# Substitutions in a nanobody directed at an anti-sigma factor antagonist

The starting design is a 125-residue nanobody that lays its CDR3 loop and part of its framework across a largely helical surface of an anti-sigma factor antagonist from Alphaproteobacteria. Structures and outcomes alike are computed, each effect being judged from a structure prediction model's assessment of the interface, without laboratory measurement.

Target sequence: MEYSLIDENDVKRVAFYGNIKASSRQKILEISKAMATSDKKEWVLDVHEFDYIDSSGLGMLIELHEEASSKGITLTITGAKPMVRRMFDLSKFDRLFKIVE

Starting design: EVQLLESGGGEVQPGGSLRLSCAASGFTDSNDSSSWYRQAPGKQREWVSTIKPDGTINYAESVKGRFTISRDNAKNTLYLQMSSLRAEDTAVYYCAKFVFYFDEEYGSDYLEIYWGQGTLVTVKP

The two are predicted to dock like this:
Amino acid sequence: MEYSLIDENDVKRVAFYGNIKASSRQKILEISKAMATSDKKEWVLDVHEFDYIDSSGLGMLIELHEEASSKGITLTITGAKPMVRRMFDLSKFDRLFKIVE
Amino acid sequence: EVQLLESGGGEVQPGGSLRLSCAASGFTDSNDSSSWYRQAPGKQREWVSTIKPDGTINYAESVKGRFTISRDNAKNTLYLQMSSLRAEDTAVYYCAKFVFYFDEEYGSDYLEIYWGQGTLVTVKP
């Protein structure tokens, strides 16, 4: 998995390229570090390239929420395909993230 | 049926202490992470602390040194010892339990998060 950090108006957007999985941990740590130094308080996680997500991927998104919460950053998830959105719904991710189309 | 029930909330003065409890029932395969979250009125739910299955403990920076998470596996109970309480600690506190499942439709495991109903902590002048 690769990613880009994109400034869009008053938000920071994380565009994920490919599936999040256990091997993505180093990239997730890089994003967490970027949150610690950012002045933007609204970030968007664009997951439109996720075809699936497993427990490792869900856990890493929760770790991003932990970092964001500690820095006063609000996270929004966008672009989830139906199967990925179902995993977010089963995990009640809407209690941690704002989930939009 | 799976349930999480928080207790121990109440009103305290600044600098006071409280211990929250979260009783878990109906969990059959739990070697999983347990967490405390909190939500002040009009704000998003905020992460407070996590204890992982291997015993690793993490805290949000705003509570580090003041709050202690622990668990009693024999009683299926999660605790949060809060001390040096401040007005900004006023919130409804939720416990969460992270459970791994195997999804036969996708042929892979997934994570489900269970939430309690919350217990109110109010820190007053």

Numbering is sequential along each chain, with no antibody scheme. In CDR3, Phe98, Tyr106, Tyr110, Leu111 and Ile113 cover the target's nonpolar Leu58, Ile62, Met83, Met87, Leu90 and Phe93, while binder Phe100 and Asp109 meet target Ser55. Framework residues Tyr37, Arg45, Trp47 and Trp115 extend the interface over target His65, Glu66, Arg95 and Leu96.

## Step 1: p.Ile113His

With p.Ile113His in CDR3, the design ranks lower than the start, which remains the current lead. Isoleucine rests against target Ile62, Ser91 and Phe93, whereas the histidine variant cannot be placed reliably. A polar ring probably suits this mostly hydrophobic patch less well.

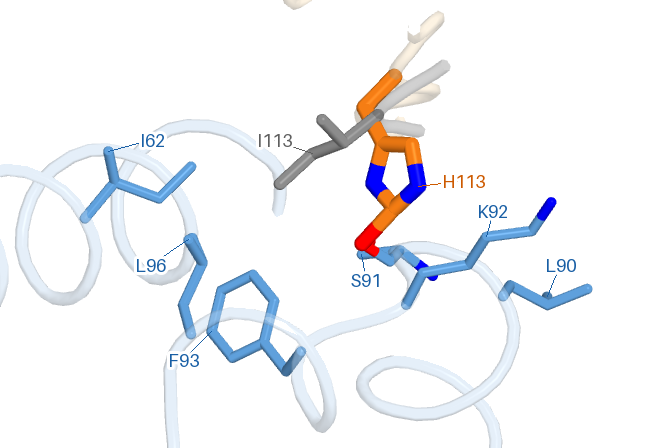
The p.Ile113His site, with the old side chain gray, the new one orange, and target residues including Ile62, Ser91 and Phe93 blue. These views use one predicted model apiece and draw its polar contacts as dashes; the discussion ignores those that don't recur across predictions.

## Step 2: p.Phe100Glu

The CDR3 substitution p.Phe100Glu improves the modelled interface and is carried forward. Phenylalanine only leans on target Ser55; glutamate also hydrogen-bonds to it. Elsewhere, binder Asp103 gains a salt bridge to target Arg86, while some packing against target Ser91 and Lys92 disappears, so the benefit need not come from the hydrogen bond.

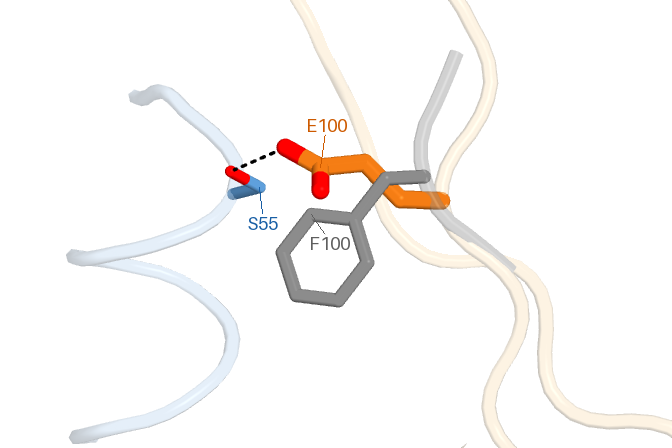
The p.Phe100Glu site beside target Ser55.

## Step 3: p.Phe98Leu

Predicted affinity is lower with p.Phe98Leu, also in CDR3, so phenylalanine stays. Both side chains contact target Ile62, and framework Trp47 now touches target Ser70. These contacts do not explain the decline.

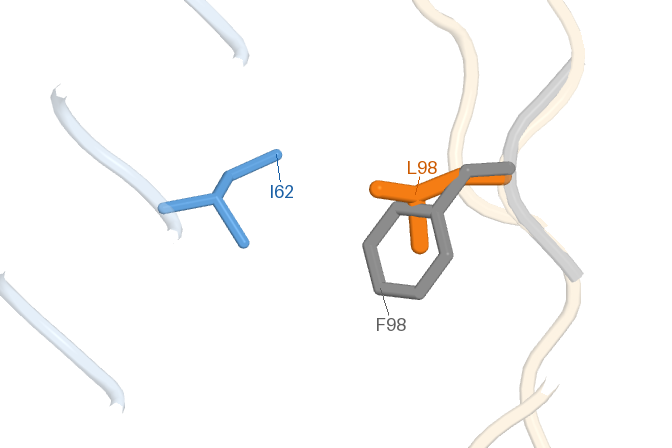
The p.Phe98Leu site with target Ile62.

## Step 4: p.Tyr110Lys

Introducing p.Tyr110Lys into CDR3 gives a poorer predicted binder, which is set aside. Tyrosine lies against target Leu90, whereas lysine meets Met87. Salt bridges vanish between binder Lys52 and target Glu63, and from binder Asp103 and Glu105 to target Arg86. Those losses may contribute, as may lysine's compact charge among nonpolar neighbours.

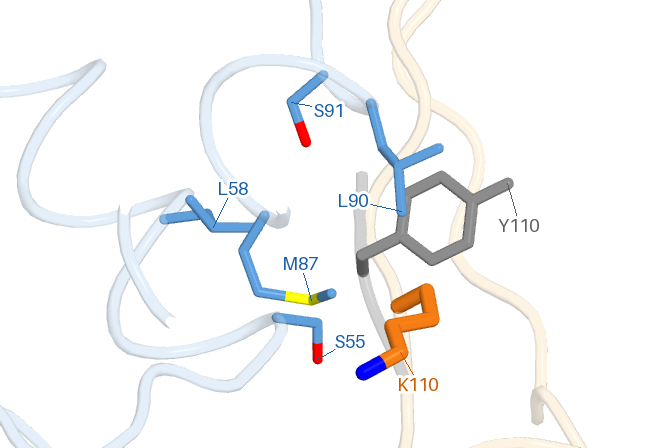
The p.Tyr110Lys site near target Met87 and Leu90.

## Step 5: p.Phe98Val

The p.Phe98Val variant ranks about level with the current lead and is not adopted. Valine preserves the contact with target Ile62. An aromatic ring therefore seems dispensable, although it is unclear why valine is tolerated when leucine is not.

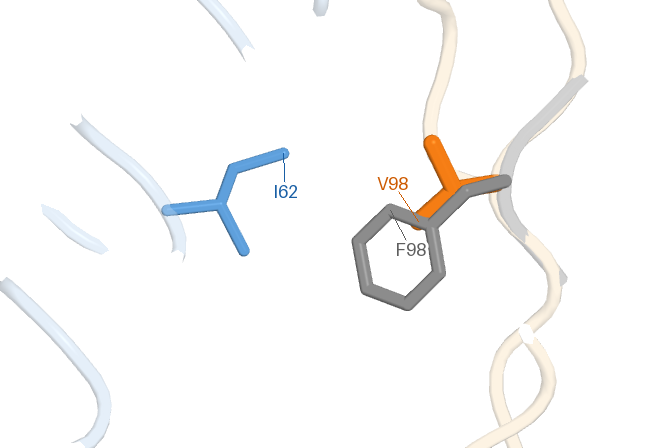
Target Ile62 alongside p.Phe98Val.

## Step 6: p.Leu111Val

Predicted affinity is essentially unchanged by p.Leu111Val in CDR3, and leucine is retained. The shorter valine no longer reaches target Leu58, but it still touches Ser55 and keeps the backbone hydrogen bond to Ser91. A smaller hydrophobic residue apparently suffices.

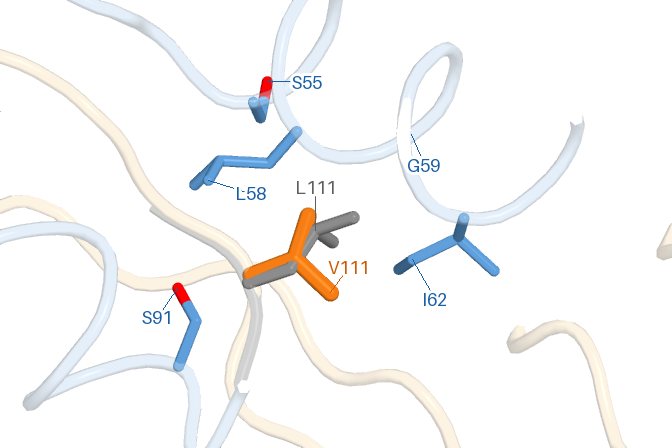
The p.Leu111Val site among target Ser55, Leu58 and Ser91.

## Step 7: p.Leu111Asn

With p.Leu111Asn, the modelled interaction gets much weaker, and the current lead stands. Leucine engages target Ser55, Leu58 and Ser91, but no dependable arrangement emerges for asparagine. Since the smaller valine is tolerated, polarity is a likelier cause than size: an amide is costly to remove from water without suitable hydrogen-bond partners.

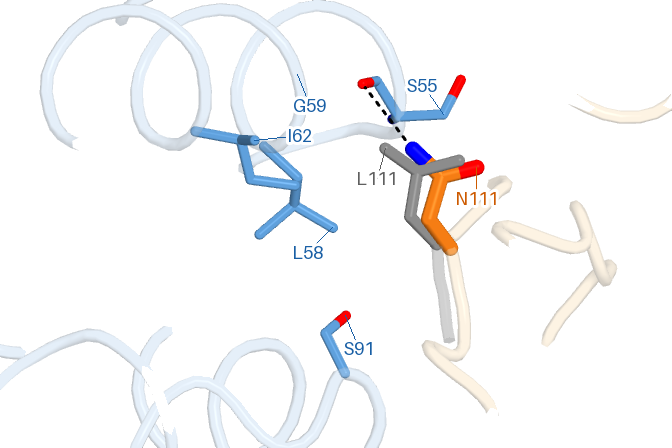
Target Ser55, Leu58 and Ser91 around p.Leu111Asn.

## Step 8: p.Phe98Met

The modelled interface deteriorates with p.Phe98Met, which is dropped. Methionine meets target Ile62, just as phenylalanine, leucine and valine do. Neither this contact nor hydrophobicity alone accounts for their differing outcomes.

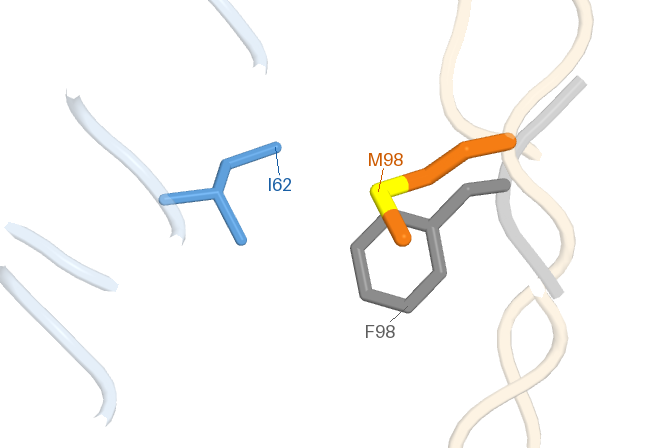
The p.Phe98Met site next to target Ile62.

## Step 9: p.Ser108Ile

The CDR3 substitution p.Ser108Ile yields a better predicted binder, which becomes the current lead. Serine only grazes target Ile53 and Asp54, whereas isoleucine settles against the helical residues Met83 and Met87. Binder Ile113 also gains a main-chain hydrogen bond with target Ser91. Covering the methionines with a branched hydrocarbon plausibly puts an underused position to work.

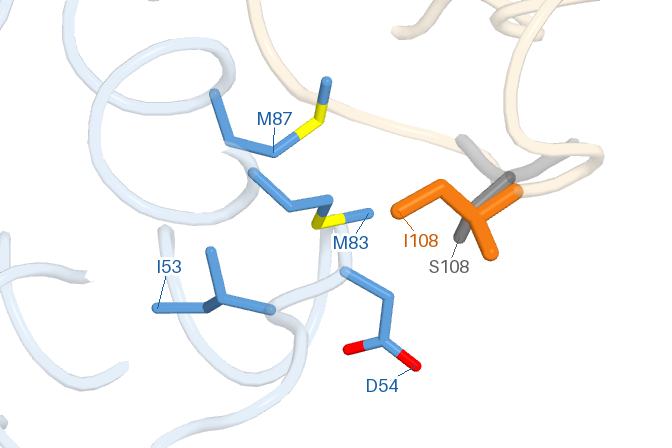
The p.Ser108Ile site with target Ile53, Asp54, Met83 and Met87.

## Step 10: p.Ile113Asn

Predicted affinity is far lower with p.Ile113Asn, so isoleucine remains. In the current lead, it pairs its backbone with that of target Ser91 and presses against Phe93 and Leu96. Asparagine hydrogen-bonds to the Ser91 backbone but gives up the nonpolar contacts, which a polar bond seemingly cannot replace.

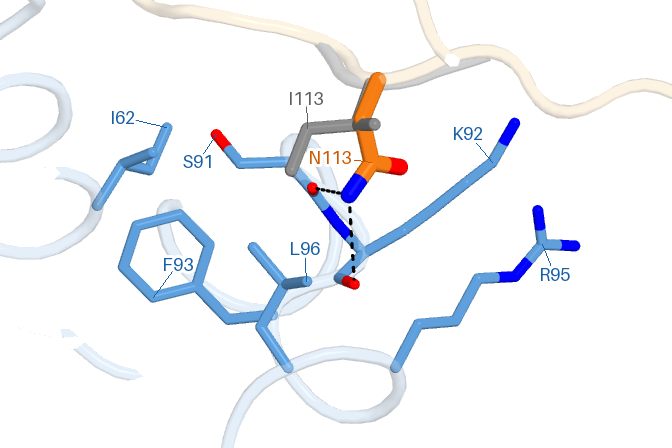
The p.Ile113Asn site near target Ser91, Phe93 and Leu96.

## Step 11: p.Tyr106Phe

Making p.Tyr106Phe in CDR3 leaves the ranking about the same and the current lead in place. Either ring lies against target Met83 and Arg86, suggesting that the hydroxyl adds little. Binder Glu61 gains a backbone hydrogen bond to target Ser70, while binder Ile108 loses touch with target Met83.

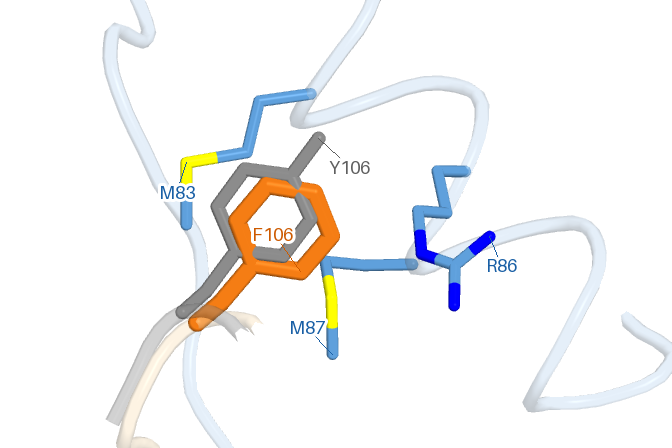
Target Met83, Arg86 and Met87 around p.Tyr106Phe.

## Step 12: p.Tyr110Arg

The modelled interaction holds roughly steady with p.Tyr110Arg, which is not kept. Arginine maintains tyrosine's contact with target Leu90 and adds Met87, but binder Asp103 and Ile108 disengage from target Arg86 and Met83, respectively. Positive charge alone thus seems not to explain the lysine result; arginine's longer reach may compensate by preserving the Leu90 contact.

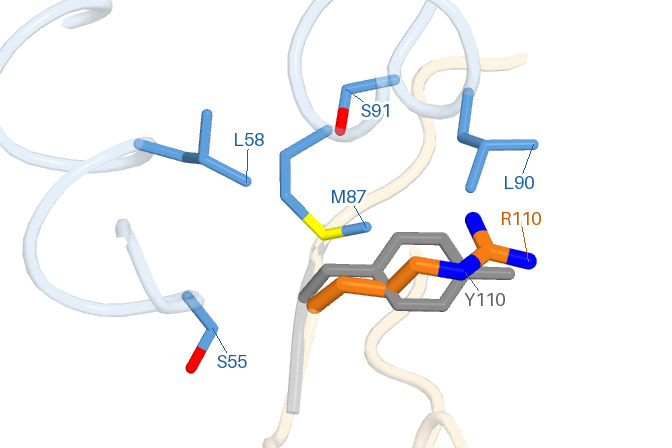
The p.Tyr110Arg site beside target Met87 and Leu90.

## Step 13: p.Tyr106Gln

The p.Tyr106Gln variant ranks lower and is discarded. Where tyrosine covers target Met83 and Arg86, glutamine scarcely reaches Arg86. The binder also loses its salt bridges to Arg86 and the main-chain bond from Ile113 to target Ser91, though it gains a backbone bond to target Ser70. A broad ring probably supports the loop against this helix better than a flexible amide.

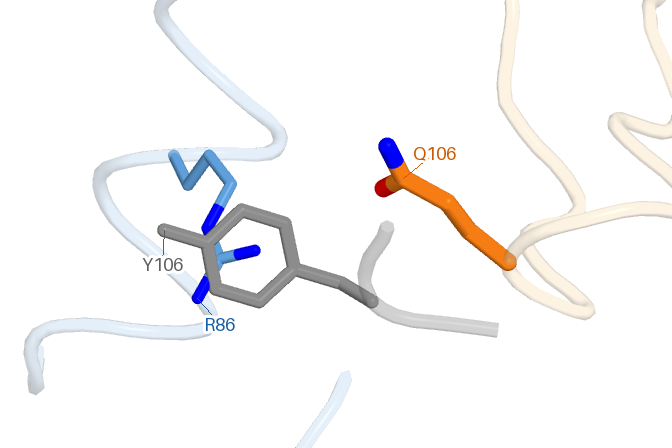
The p.Tyr106Gln site with target Arg86, the old binder superimposed on the new pose.

## Step 14: p.Tyr110Met

With p.Tyr110Met, the modelled interface improves greatly, giving a new current lead. Methionine exchanges tyrosine's contact with target Leu90 for Leu58 and Met87. Its flexible, uncharged side chain plausibly fits between these hydrophobic helical residues better than a ring or a cation does. The gain comes despite losing the hydrogen bond from binder Glu100 to target Ser55 and the salt bridges to target Arg86.

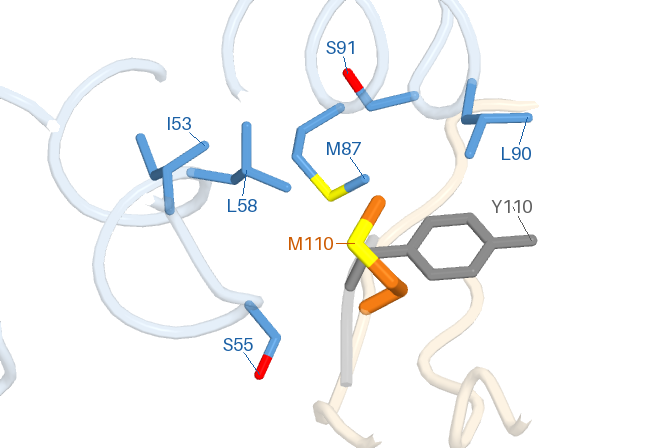
The p.Tyr110Met site among target Leu58, Met87 and Leu90.

## Step 15: p.Glu100Leu

Predicted affinity hardly moves with p.Glu100Leu, and glutamate is kept. Now without its hydrogen bond, glutamate simply rests on target Ser55. Leucine only brushes that residue, while binder Leu111 picks up target Ile62. In this background, position 100 does not appear to need a charge.

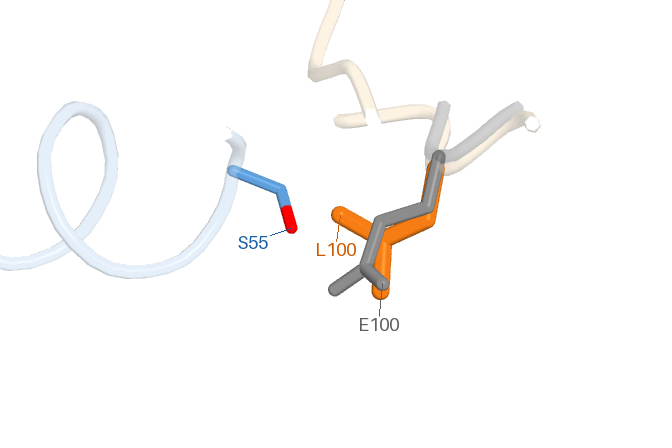
Target Ser55 alongside p.Glu100Leu.

## Step 16: p.Ile113Gln

Substituting p.Ile113Gln produces a far poorer predicted binder, so the current lead stands. Glutamine touches target Ser91 and Lys92 and hydrogen-bonds to their backbones, but lacks isoleucine's Phe93 contact and main-chain pairing with Ser91. Framework contacts also shift, with Arg45 releasing target His65 and Arg95. As with histidine and asparagine, a polar group seems a poor replacement for hydrophobic packing.

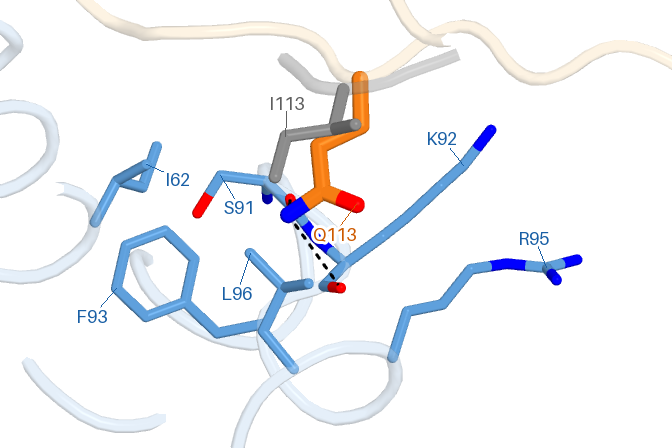
The p.Ile113Gln site near target Ser91, Lys92 and Phe93.

## Step 17: p.Ile108Ser

The reversion p.Ile108Ser weakens the modelled interaction, and isoleucine stays. Serine abandons target Met87 for a marginal approach to Ile53 and Asp54. Binder Glu105 regains its salt bridge to target Arg86, among other polar changes, without offsetting the loss. This supports a lasting role for nonpolar packing at position 108.

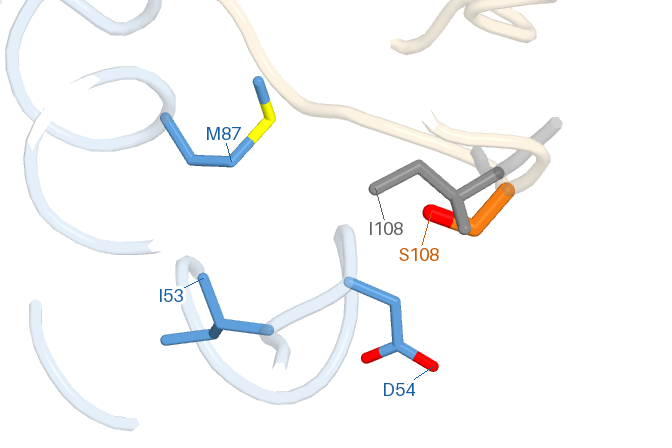
The p.Ile108Ser site with target Ile53, Asp54 and Met87.

## Step 18: p.Tyr106Phe

Repeated with binder Met110 present, p.Tyr106Phe again ranks about level and is not adopted. Phenylalanine keeps tyrosine's contacts with target Met83 and Met87 and trades Arg86 for Leu90. The ring again appears to matter more than the hydroxyl.

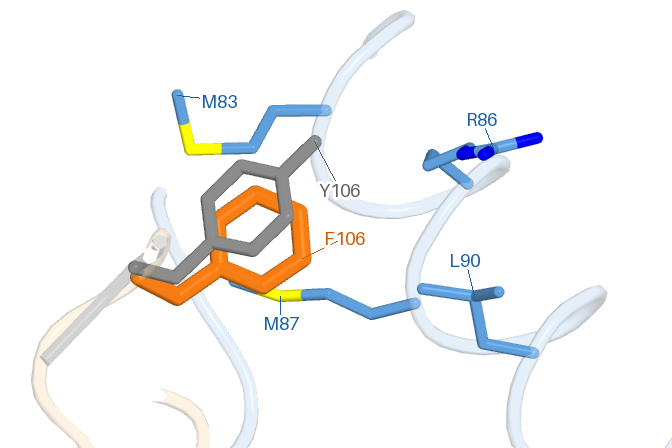
The p.Tyr106Phe site among target Met83, Arg86, Met87 and Leu90.

## The combined design: p.Phe100Glu/p.Ser108Ile/p.Tyr110Met

The best design is the one reached in step 14. It ranks far higher than the start, and its interface is predicted with confidence.

Final design: EVQLLESGGGEVQPGGSLRLSCAASGFTDSNDSSSWYRQAPGKQREWVSTIKPDGTINYAESVKGRFTISRDNAKNTLYLQMSSLRAEDTAVYYCAKFVEYFDEEYGIDMLEIYWGQGTLVTVKP

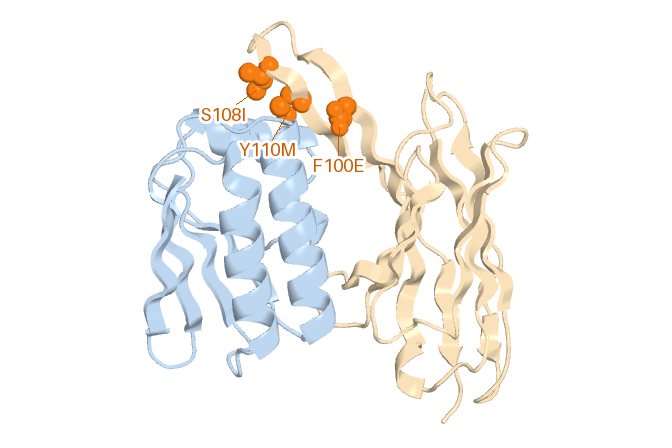
The whole complex, with the target pale blue, the binder pale orange and the p.Phe100Glu/p.Ser108Ile/p.Tyr110Met side chains as orange spheres.

The predictions favor a CDR3 that covers the target's hydrophobic helical surface. That means methionine at binder position 110 against target Leu58 and Met87, isoleucine at 108 against Met87, and an aromatic ring at 106 over Met83. It also means leucine or valine at 111 near target Ser55, and isoleucine at 113 against target Phe93. Phenylalanine or valine serves at 98, opposite target Ile62, while 100 accepts glutamate or leucine.

Main-chain hydrogen bonds to target Ser55 and Ser91 flank this core. Framework Tyr37, Gln44, Arg45, Trp47 and Trp115 add further contacts, although no substitution tests their contribution.

The predictions disfavor polar replacements at binder positions 111 and 113 most strongly, and also count against serine at 108, glutamine at 106, lysine at 110, and leucine or methionine at 98. Salt bridges to target Arg86 appear expendable when the nonpolar fit improves.